# Substitutions in a minibinder against a plant VHS domain

A leucine on an exposed helix face marks the centre of this site, with basic side chains on one flank and a largely nonpolar patch nearby. The target is a VHS domain-containing protein from flowering plants (Mesangiospermae), possibly only one domain of it, and the binder is a 66-residue minibinder. All structures and binding effects here are computed, and none is measured.

Target sequence: MDSSRRAVESYWRSRMIDAATSDEDKVTPVYKLEEICELLRSSHVSIVKDVSEFMLKRLDHKSPLVKQKALRLIKYAVGKSGAEFRREMQRHSVAVKHQNWFPKWAYGN

Starting binder: MDLLDLFVRLARAAVEREESGNLSASILRAVARLFRKIFDRIVNGGGDDSELEEEIEEALEELERD

Backbone model:
Amino acid sequence: MDSSRRAVESYWRSRMIDAATSDEDKVTPVYKLEEICELLRSSHVSIVKDVSEFMLKRLDHKSPLVKQKALRLIKYAVGKSGAEFRREMQRHSVAVKHQNWFPKWAYGN
Amino acid sequence: MDLLDLFVRLARAAVEREESGNLSASILRAVARLFRKIFDRIVNGGGDDSELEEEIEEALEELERD
């Protein structure tokens, strides 16, 4: 198995999420949201988990715009990206409910 | 106003309070709890958005009062 190829592919998926949640004062075009949804629908569970973690990292970003775009992306994808992504987001929602801690961004900095 | 718009206002109000040194631990916990409720609502769906929206609006009134 080619670990260099997987690292490059993971990097580009992270860049795709970053571009859809940019700290720019303009709405993310729907075609970028749909590209991510197609990726999630067509990918193995390990890739779905990786992309979900990239989205949650953007939700932890200090910028309100990045947070808003991450939430919009998650909301859009939950409805359109298949059962594996929905289960992954629901798993994170349950884990947050059972942990007695604030999100990193809520502590400032 | 929908939950995402309220989320942005809540996040901006919290950031402004933090930057002015006026964000106590109890306020931070309340804000974090509301952000978690918003996320849960978006991911799981169902329920009545109006009650959560009102909770957020009350928090915003307190955060924006100064």
């Amino acid at each position: 198995m080619d670990s260099s190829r997987r690292a490059v592919e993971s990097y580009w998926r992270s860049r795709m999420i970053d571009a859809a949640t940019s700290d720019e004062d303009k709405v993310t075009p729907v075609y970028k949201l749909e590209e991510i949804c197609e990726l999630l629908r067509s990918s193995h569970v390990s890739i779905v988990k990786d992309v979900s973690e990239f989205m949650l990292k953007r939700l932890d970003h200090k910028s309100p715009l990045v947070k808003q775009k991450a939430l919009r992306l998650i909301k859009y994808a939950v409805g359109k990206s298949g059962a594996e992504f929905r289960r992954e987001m629901q798993r994170h929602s349950v884990a947050v409910k059972h942990q007695n801690w604030f999100p990193k961004w809520a502590y400032g900095n | 106003m929908d939950l995402l718009d309220l989320f942005v206002r809540l996040a901006r109000a919290a950031v402004e309070r933090e930057e002015s040194g006026n964000l106590s631990a109890s306020i931070l916990r309340a804000v974090a709890r509301l952000f978690r409720k918003i996320f849960d609502r978006i991911v799981n769906g169902g329920g009545d958005d109006s009650e959560l929206e009102e909770e957020i609006e009350e928090a915003l009134e307190e955060l924006e009062r100064d």

That leucine is target L71. From binder helix 1, L4 and F7 rest against it, V8 meets target Q68, and A11 and R12 cover target P64. From binder helix 2, I42 touches target L71 and K75, while F39 reaches target L56, L59 and S93. Each mutant is compared with its parent, the best design so far, and all substitutions are in the binder.

Mutant 1. The A32V/D40E variant is predicted to bind about as well as the parent. Both positions lie in helix 2, and V32 meets target F102 just as the alanine does. Binder D40 has a hydrogen bond to target S93 and a salt bridge to target K97, whereas the longer E40 only grazes the serine. Those polar links seem dispensable, unless the valine makes up for them.

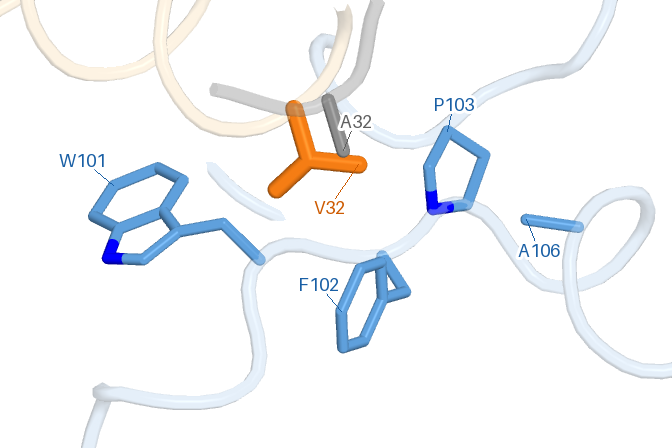
A32V beside target W101, F102, P103 and A106, with the old side chain gray, the new one orange and target residues blue. In every panel, a dashed line is a polar contact in that particular model; a bond that most other predictions lack is treated as absent in the text.

Mutant 2. As far as predicted binding goes, E18F with R29M is severely detrimental. In the parent, E18 in helix 1 hydrogen-bonds to the backbone of target G108 and N109, and R29 in helix 2 has no lasting contact. The mutant finds no reliable placement on the target. Phenylalanine cannot make those bonds and may be too bulky there, but either substitution could be responsible.

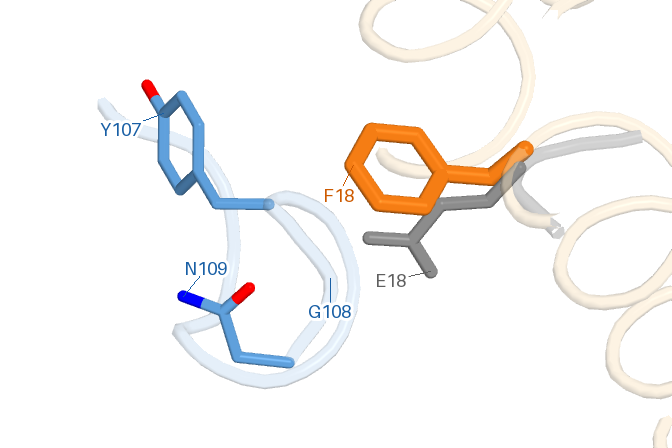
E18F, laid onto the parent's pose, with target Y107, G108 and N109.

Mutant 3. Should F39I and N44T be adopted, the target is expected to be held far more weakly. In helix 2, F39 lies against target L56, L59 and S93, while N44 only brushes target Q90 and S93. The mutant's binding mode is uncertain. A shorter, branched isoleucine may fit the leucine patch poorly, though its effect is not separated from the threonine's.

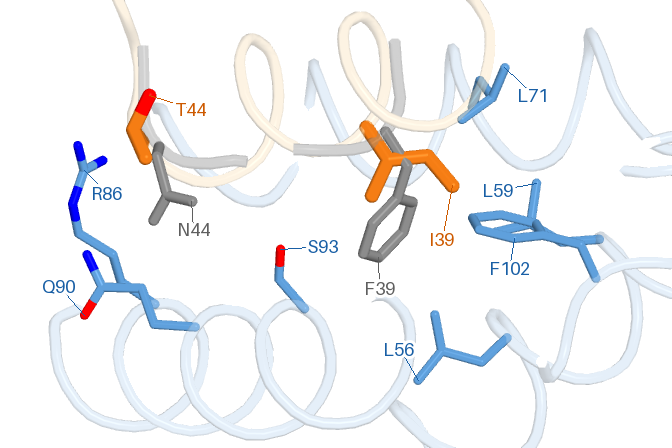
F39I and N44T with target residues including L56, L59, Q90 and S93.

Mutant 4. Variant F7D/V43L behaves as a badly compromised binder in the prediction. Binder F7 covers target K67 and L71, and V43 in helix 2 sits on target M89 and Q90. No trustworthy complex emerges after the change. A carboxylate against a leucine is a likely cost, and the larger side chain at position 43 may add to it.

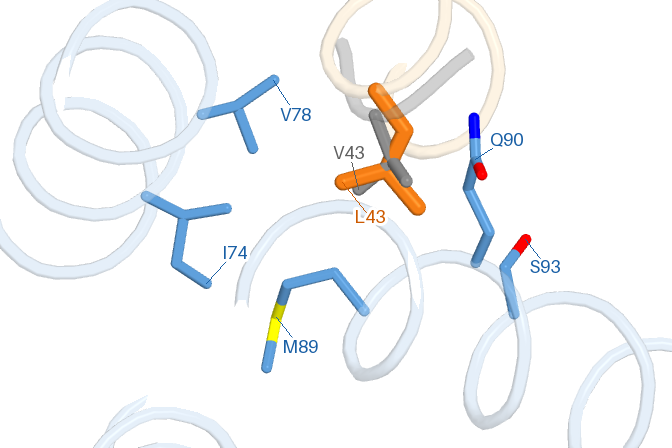
V43L among target I74, V78, M89, Q90 and S93.

Mutant 5. For computed binding to the target, R12I is detrimental. The helix 1 arginine rests on target P64, and the mutant cannot be placed with confidence, so its contacts are unknown. The position may need arginine's reach or charge, both of which isoleucine lacks.

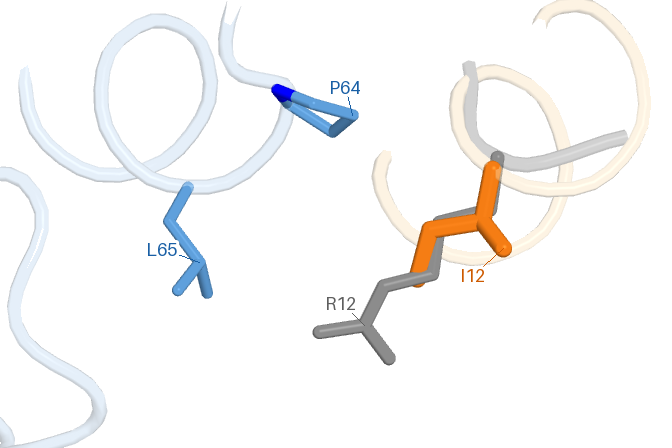
R12I next to target P64 and L65.

Mutant 6. With L28I and R29Y, the target is predicted to be held about equally tightly. In helix 2, I28 keeps the leucine's contact with target A106 and adds target Y107, while Y29 stays as unengaged as the arginine. Binder F35 also picks up target P103. Extra packing on the target's C-terminal stretch brings no evident gain.

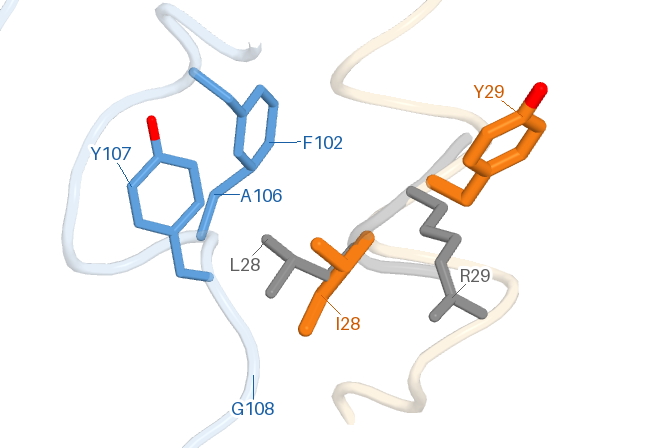
L28I and R29Y with target F102, A106, Y107 and G108.

Mutant 7. Variant E18A is modelled as roughly equivalent to the parent. Alanine gives up the hydrogen bonds to the backbone of target G108 and N109. Elsewhere, binder F35 gains target L59 and W101, and binder I42 gains target I74. The bonds appear expendable, so their loss alone is unlikely to explain mutant 2.

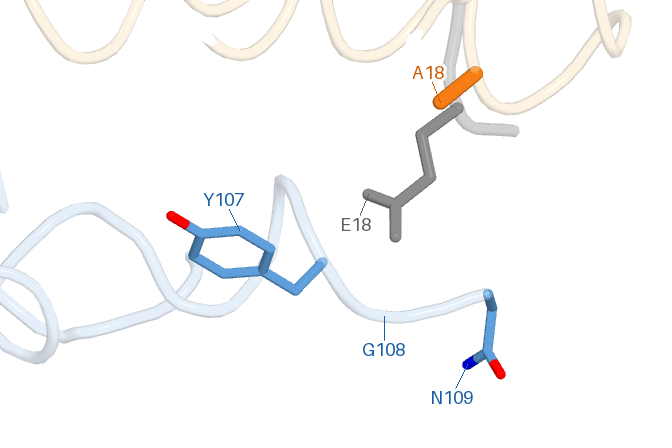
E18A near target Y107, G108 and N109.

Mutant 8. As far as binding the target goes, V15Q with D40V is predicted to be beneficial. In helix 1, V15 hardly reaches target K62, whereas the longer Q15 settles on target P64. In helix 2, V40 trades the aspartate's polar links to target S93 and K97 for packing on that serine. Binder F39 adds target H92, and binder V43 adds target S93. Helix 2 may sit more snugly, but neither substitution can be credited alone. Both pass into the new parent.

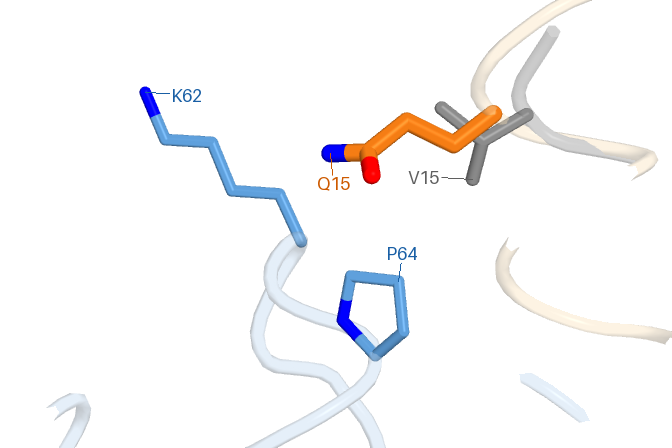
V15Q with target K62 and P64.

Mutant 9. Should I42V be adopted, the target is expected to be held much more tightly. One carbon shorter, this helix 2 side chain keeps target K75 and exchanges target L71 for I74. In helix 1, the backbone of L4 gains a hydrogen bond to target Q68. A change that far away suggests that both helices settle differently around the target helix. This mutant becomes the parent.

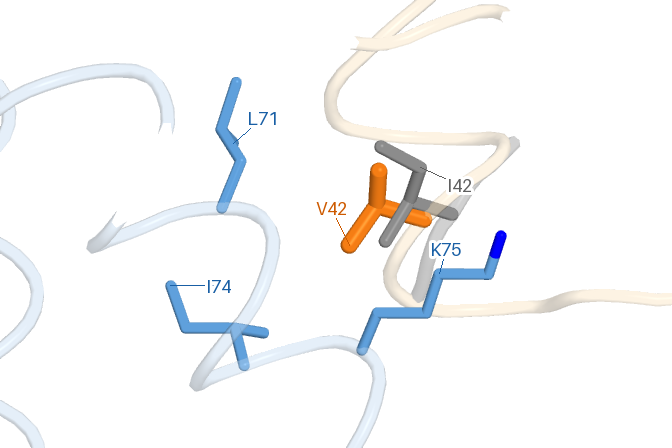
I42V beside target L71, I74 and K75.

Mutant 10. Variant D5A/L23A is computed to be a severely compromised binder. In the parent, D5 in helix 1 hydrogen-bonds to target Q68 and forms a salt bridge with target R72, and alanine does neither. Binder loop position 23 has no steady contact before or after. The links from binder L4 to target Q68 and from binder V42 to target I74 also disappear. Losing the aspartate is the likelier cause, though L23A could affect the fold.

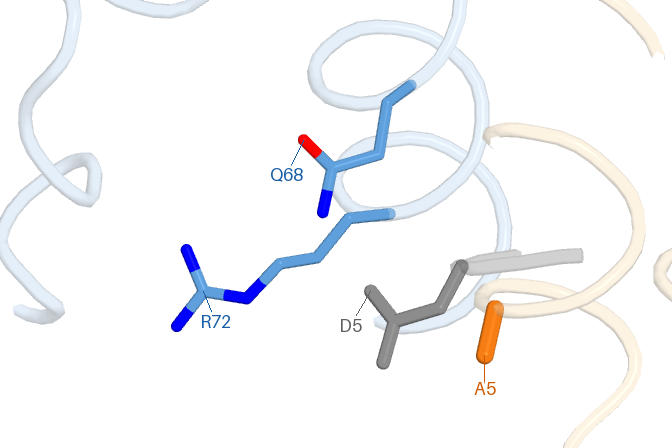
D5A with target Q68 and R72.

Mutant 11. For predicted binding, F7D alone is strongly detrimental. The ring spans target K67, Q68 and L71, while aspartate retains only the leucine. The binder's L4 backbone bond and its V42 contact with target I74 are again lost. This surface appears to want broad, uncharged cover, and F7D could by itself account for mutant 4.

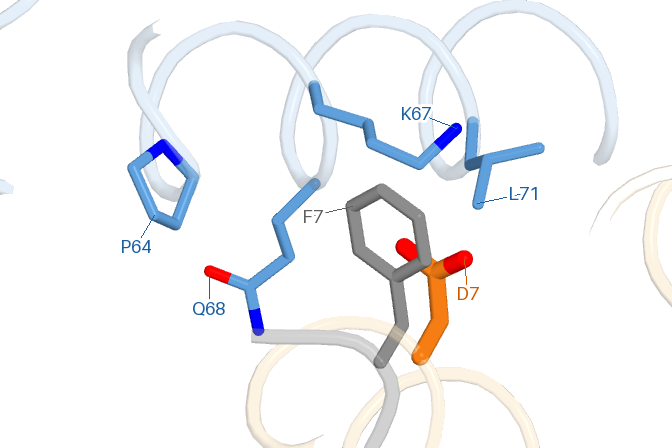
F7D among target P64, K67, Q68 and L71.

Mutant 12. With D5E, the modelled hold on the target is weaker. Glutamate keeps the charge but engages neither target Q68 nor R72, and binder L4 loses its backbone bond to the glutamine. Geometry seems to matter as well as charge, since the extra methylene probably carries the carboxylate out of position.

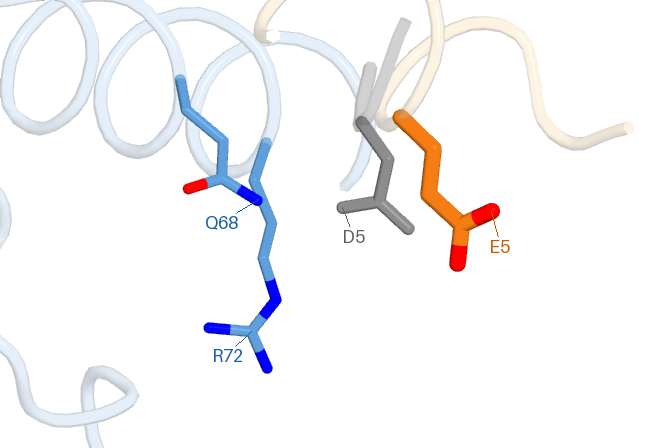
D5E with target Q68 and R72.

Mutant 13. Variant V40Y is predicted to be a compromised binder. In the present parent, V40 only skims target S93, V96 and K97. Tyrosine packs against the serine, to which binder N44 gains a hydrogen bond, but binder F39 loses target V96. The large ring may disturb the seating of helix 2 more than the new contacts repay.

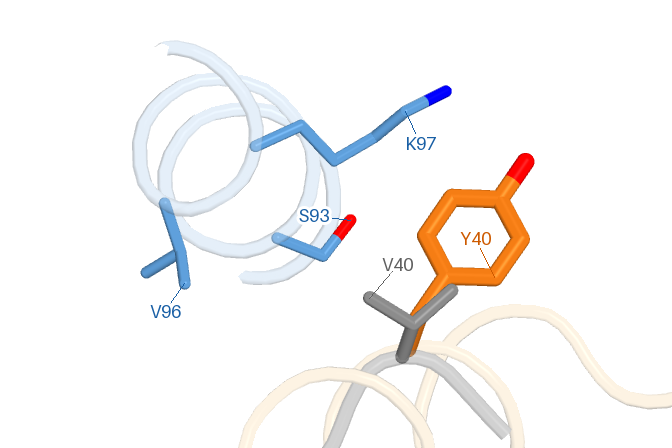
V40Y beside target S93, V96 and K97.

Mutant 14. As far as computed binding goes, R36I is highly detrimental. The helix 2 arginine lies along target V96 and F102, whereas isoleucine reaches only the valine. Binder A32 picks up target F102, but binder L4 and F7 lose their links to target Q68, and binder V42 loses target I74. Arginine's long chain may act as a packing surface that steadies the whole pose.

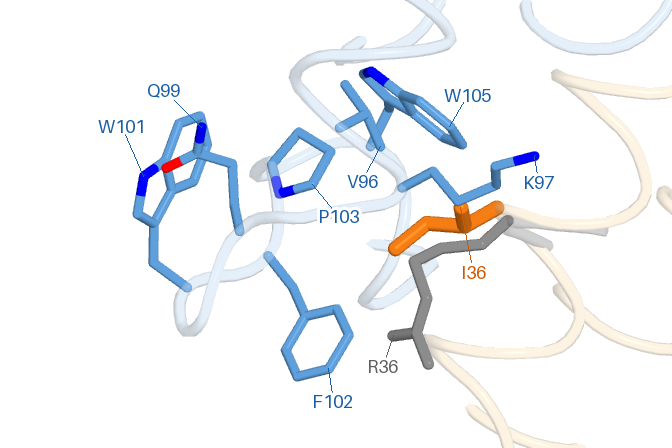
R36I with target residues including V96, K97, W101 and F102.

Mutant 15. Should R29V be adopted, the target is predicted to be held far more weakly. Neither side chain steadily touches the target, and the only lost contact is between binder V42 and target I74, so the contacts explain little. The β-branched valine may unsettle helix 2 in a way that the tyrosine of mutant 6 does not.

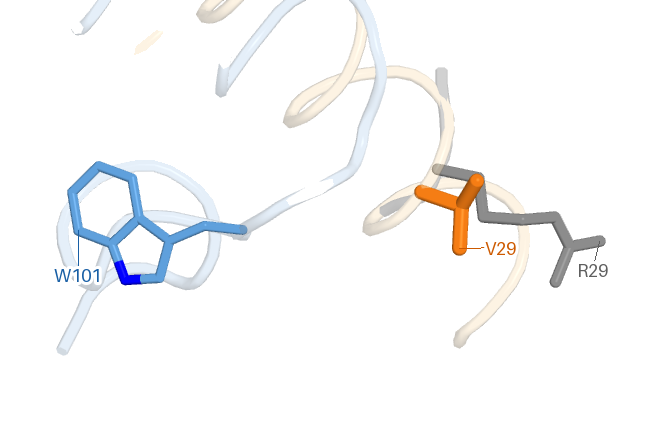
R29V with target W101.

Mutant 16. Variant V8E/F35A behaves as an improved binder in the prediction. In helix 1, E8 keeps the valine's packing on target Q68, hydrogen-bonds to it and forms a salt bridge with target R72. In helix 2, F35 touches target A106, whereas A35 meets target K67 in a shifted pose. The backbone bond of binder L4 moves from target Q68 to R72, binder F7 leaves target K67, and binder R12 leaves target P64. The acid suits its polar partners and the alanine may allow the shift, but their shares are unresolved. Both are carried into the new parent.

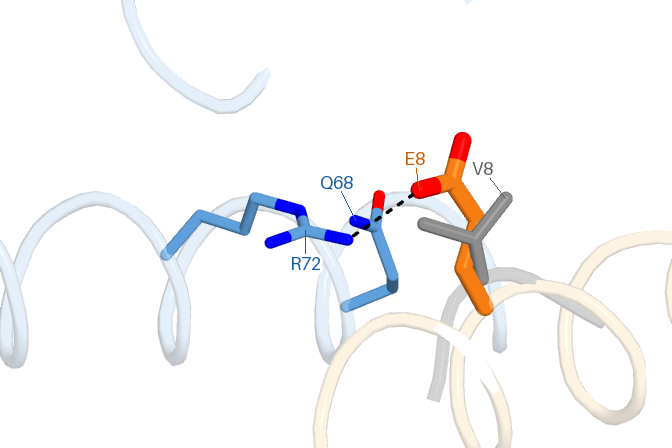
V8E with target Q68 and R72, the old binder laid onto the new pose.

Mutant 17. For predicted binding, E19R with N22T is about neutral. Neither E19 in helix 1 nor N22 in the binder's loop has a stable contact, and T22 makes none either. Binder R19 forms a salt bridge with target D25, while binder R12 gives up its own and bonds to that residue's backbone. One arginine seems simply to replace the other.

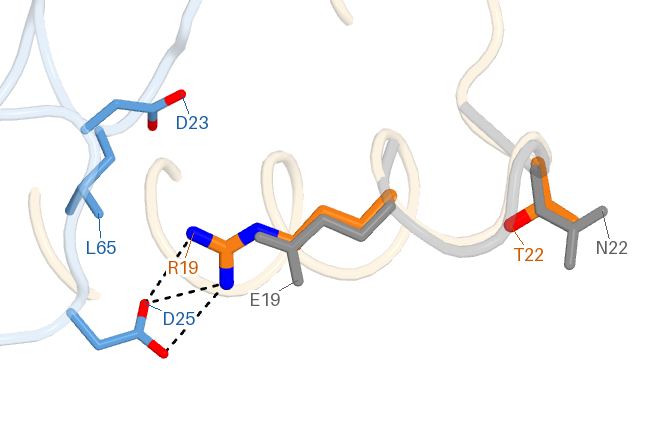
E19R and N22T with target D23, D25 and L65.

Mutant 18. With F7Y and V42F, the target is expected to be held about as tightly as before. Binder Y7 keeps the ring contacts with target Q68 and L71, and binder F42 touches target L71 as well as K75. Binder L4 and D5 lose their polar links to target R72, and binder E8 its hydrogen bond to target Q68. Added packing may offset these losses. The tolerance of phenylalanine also suggests that small size alone does not explain I42V.

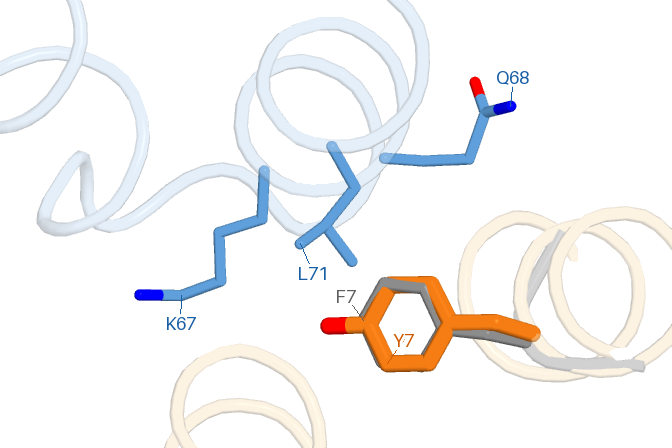
F7Y beside target K67, Q68 and L71.

Mutant 19. Variant E8Y/F39G is modelled as roughly equivalent to the parent. Binder Y8 drops the salt bridge to target R72, hydrogen-bonds to target D25 and lies on target L65 and Q68. Binder F39 nestles among target L56, L59, I74, M89, H92, S93 and V96, whereas glycine scarcely reaches target L71. New helix 1 contacts may compensate, but the contacts do not readily explain why so much packing can be spared.

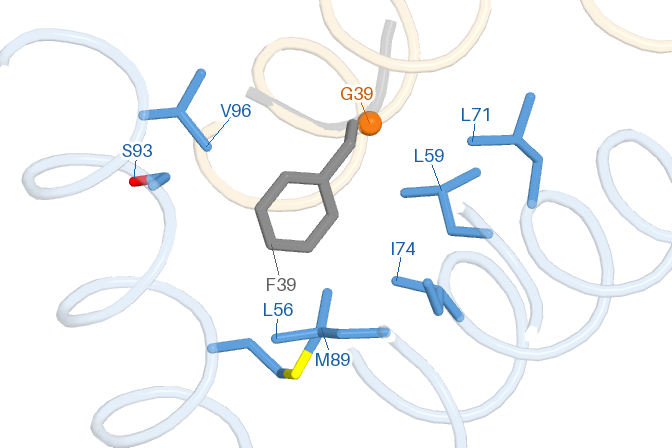
F39G with target residues including L56, L59, L71, M89 and V96.

The best design is mutant 16, which carries V8E, V15Q, F35A, D40V and I42V. It is predicted to bind far better than the starting design, and its interface is modelled with confidence.

Final binder: MDLLDLFERLARAAQEREESGNLSASILRAVARLARKIFVRVVNGGGDDSELEEEIEEALEELERD

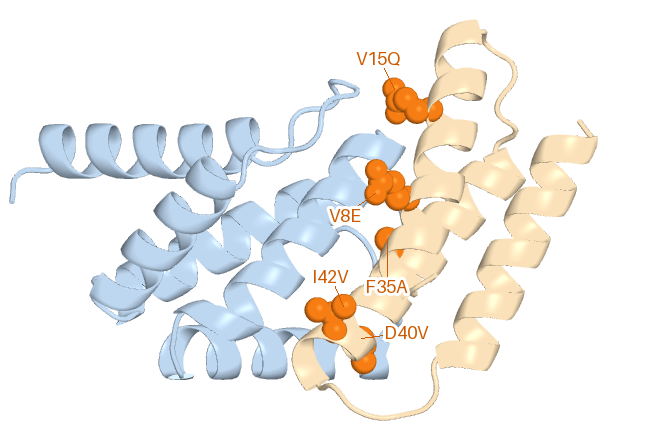
The final complex, with the target pale blue, the binder pale orange and the side chains that differ from the start as orange spheres.

On binder helix 1, the predictions favor nonpolar cover for target L71, from L4 and an aromatic ring at position 7. Beside these they favor polar partners for target Q68 and R72: aspartate specifically at position 5, and glutamate at position 8, whose benefit appears together with alanine at 35. Binder R12 and Q15 extend the interface to target D25, S63 and L65.

On binder helix 2, they favor valine over isoleucine at 42, beside target K75, and a long arginine at 36 and a compact valine at 40, both over target V96. Binder F39 fills the nonpolar patch around target L56 and L59, although it can be spared when E8Y accompanies its removal.

The predictions argue against aspartate at binder position 7, a longer or missing acid at 5, tyrosine at 40, and β-branched replacements for the arginines at 12, 29 and 36, even where the side chain has no steady contact with the target.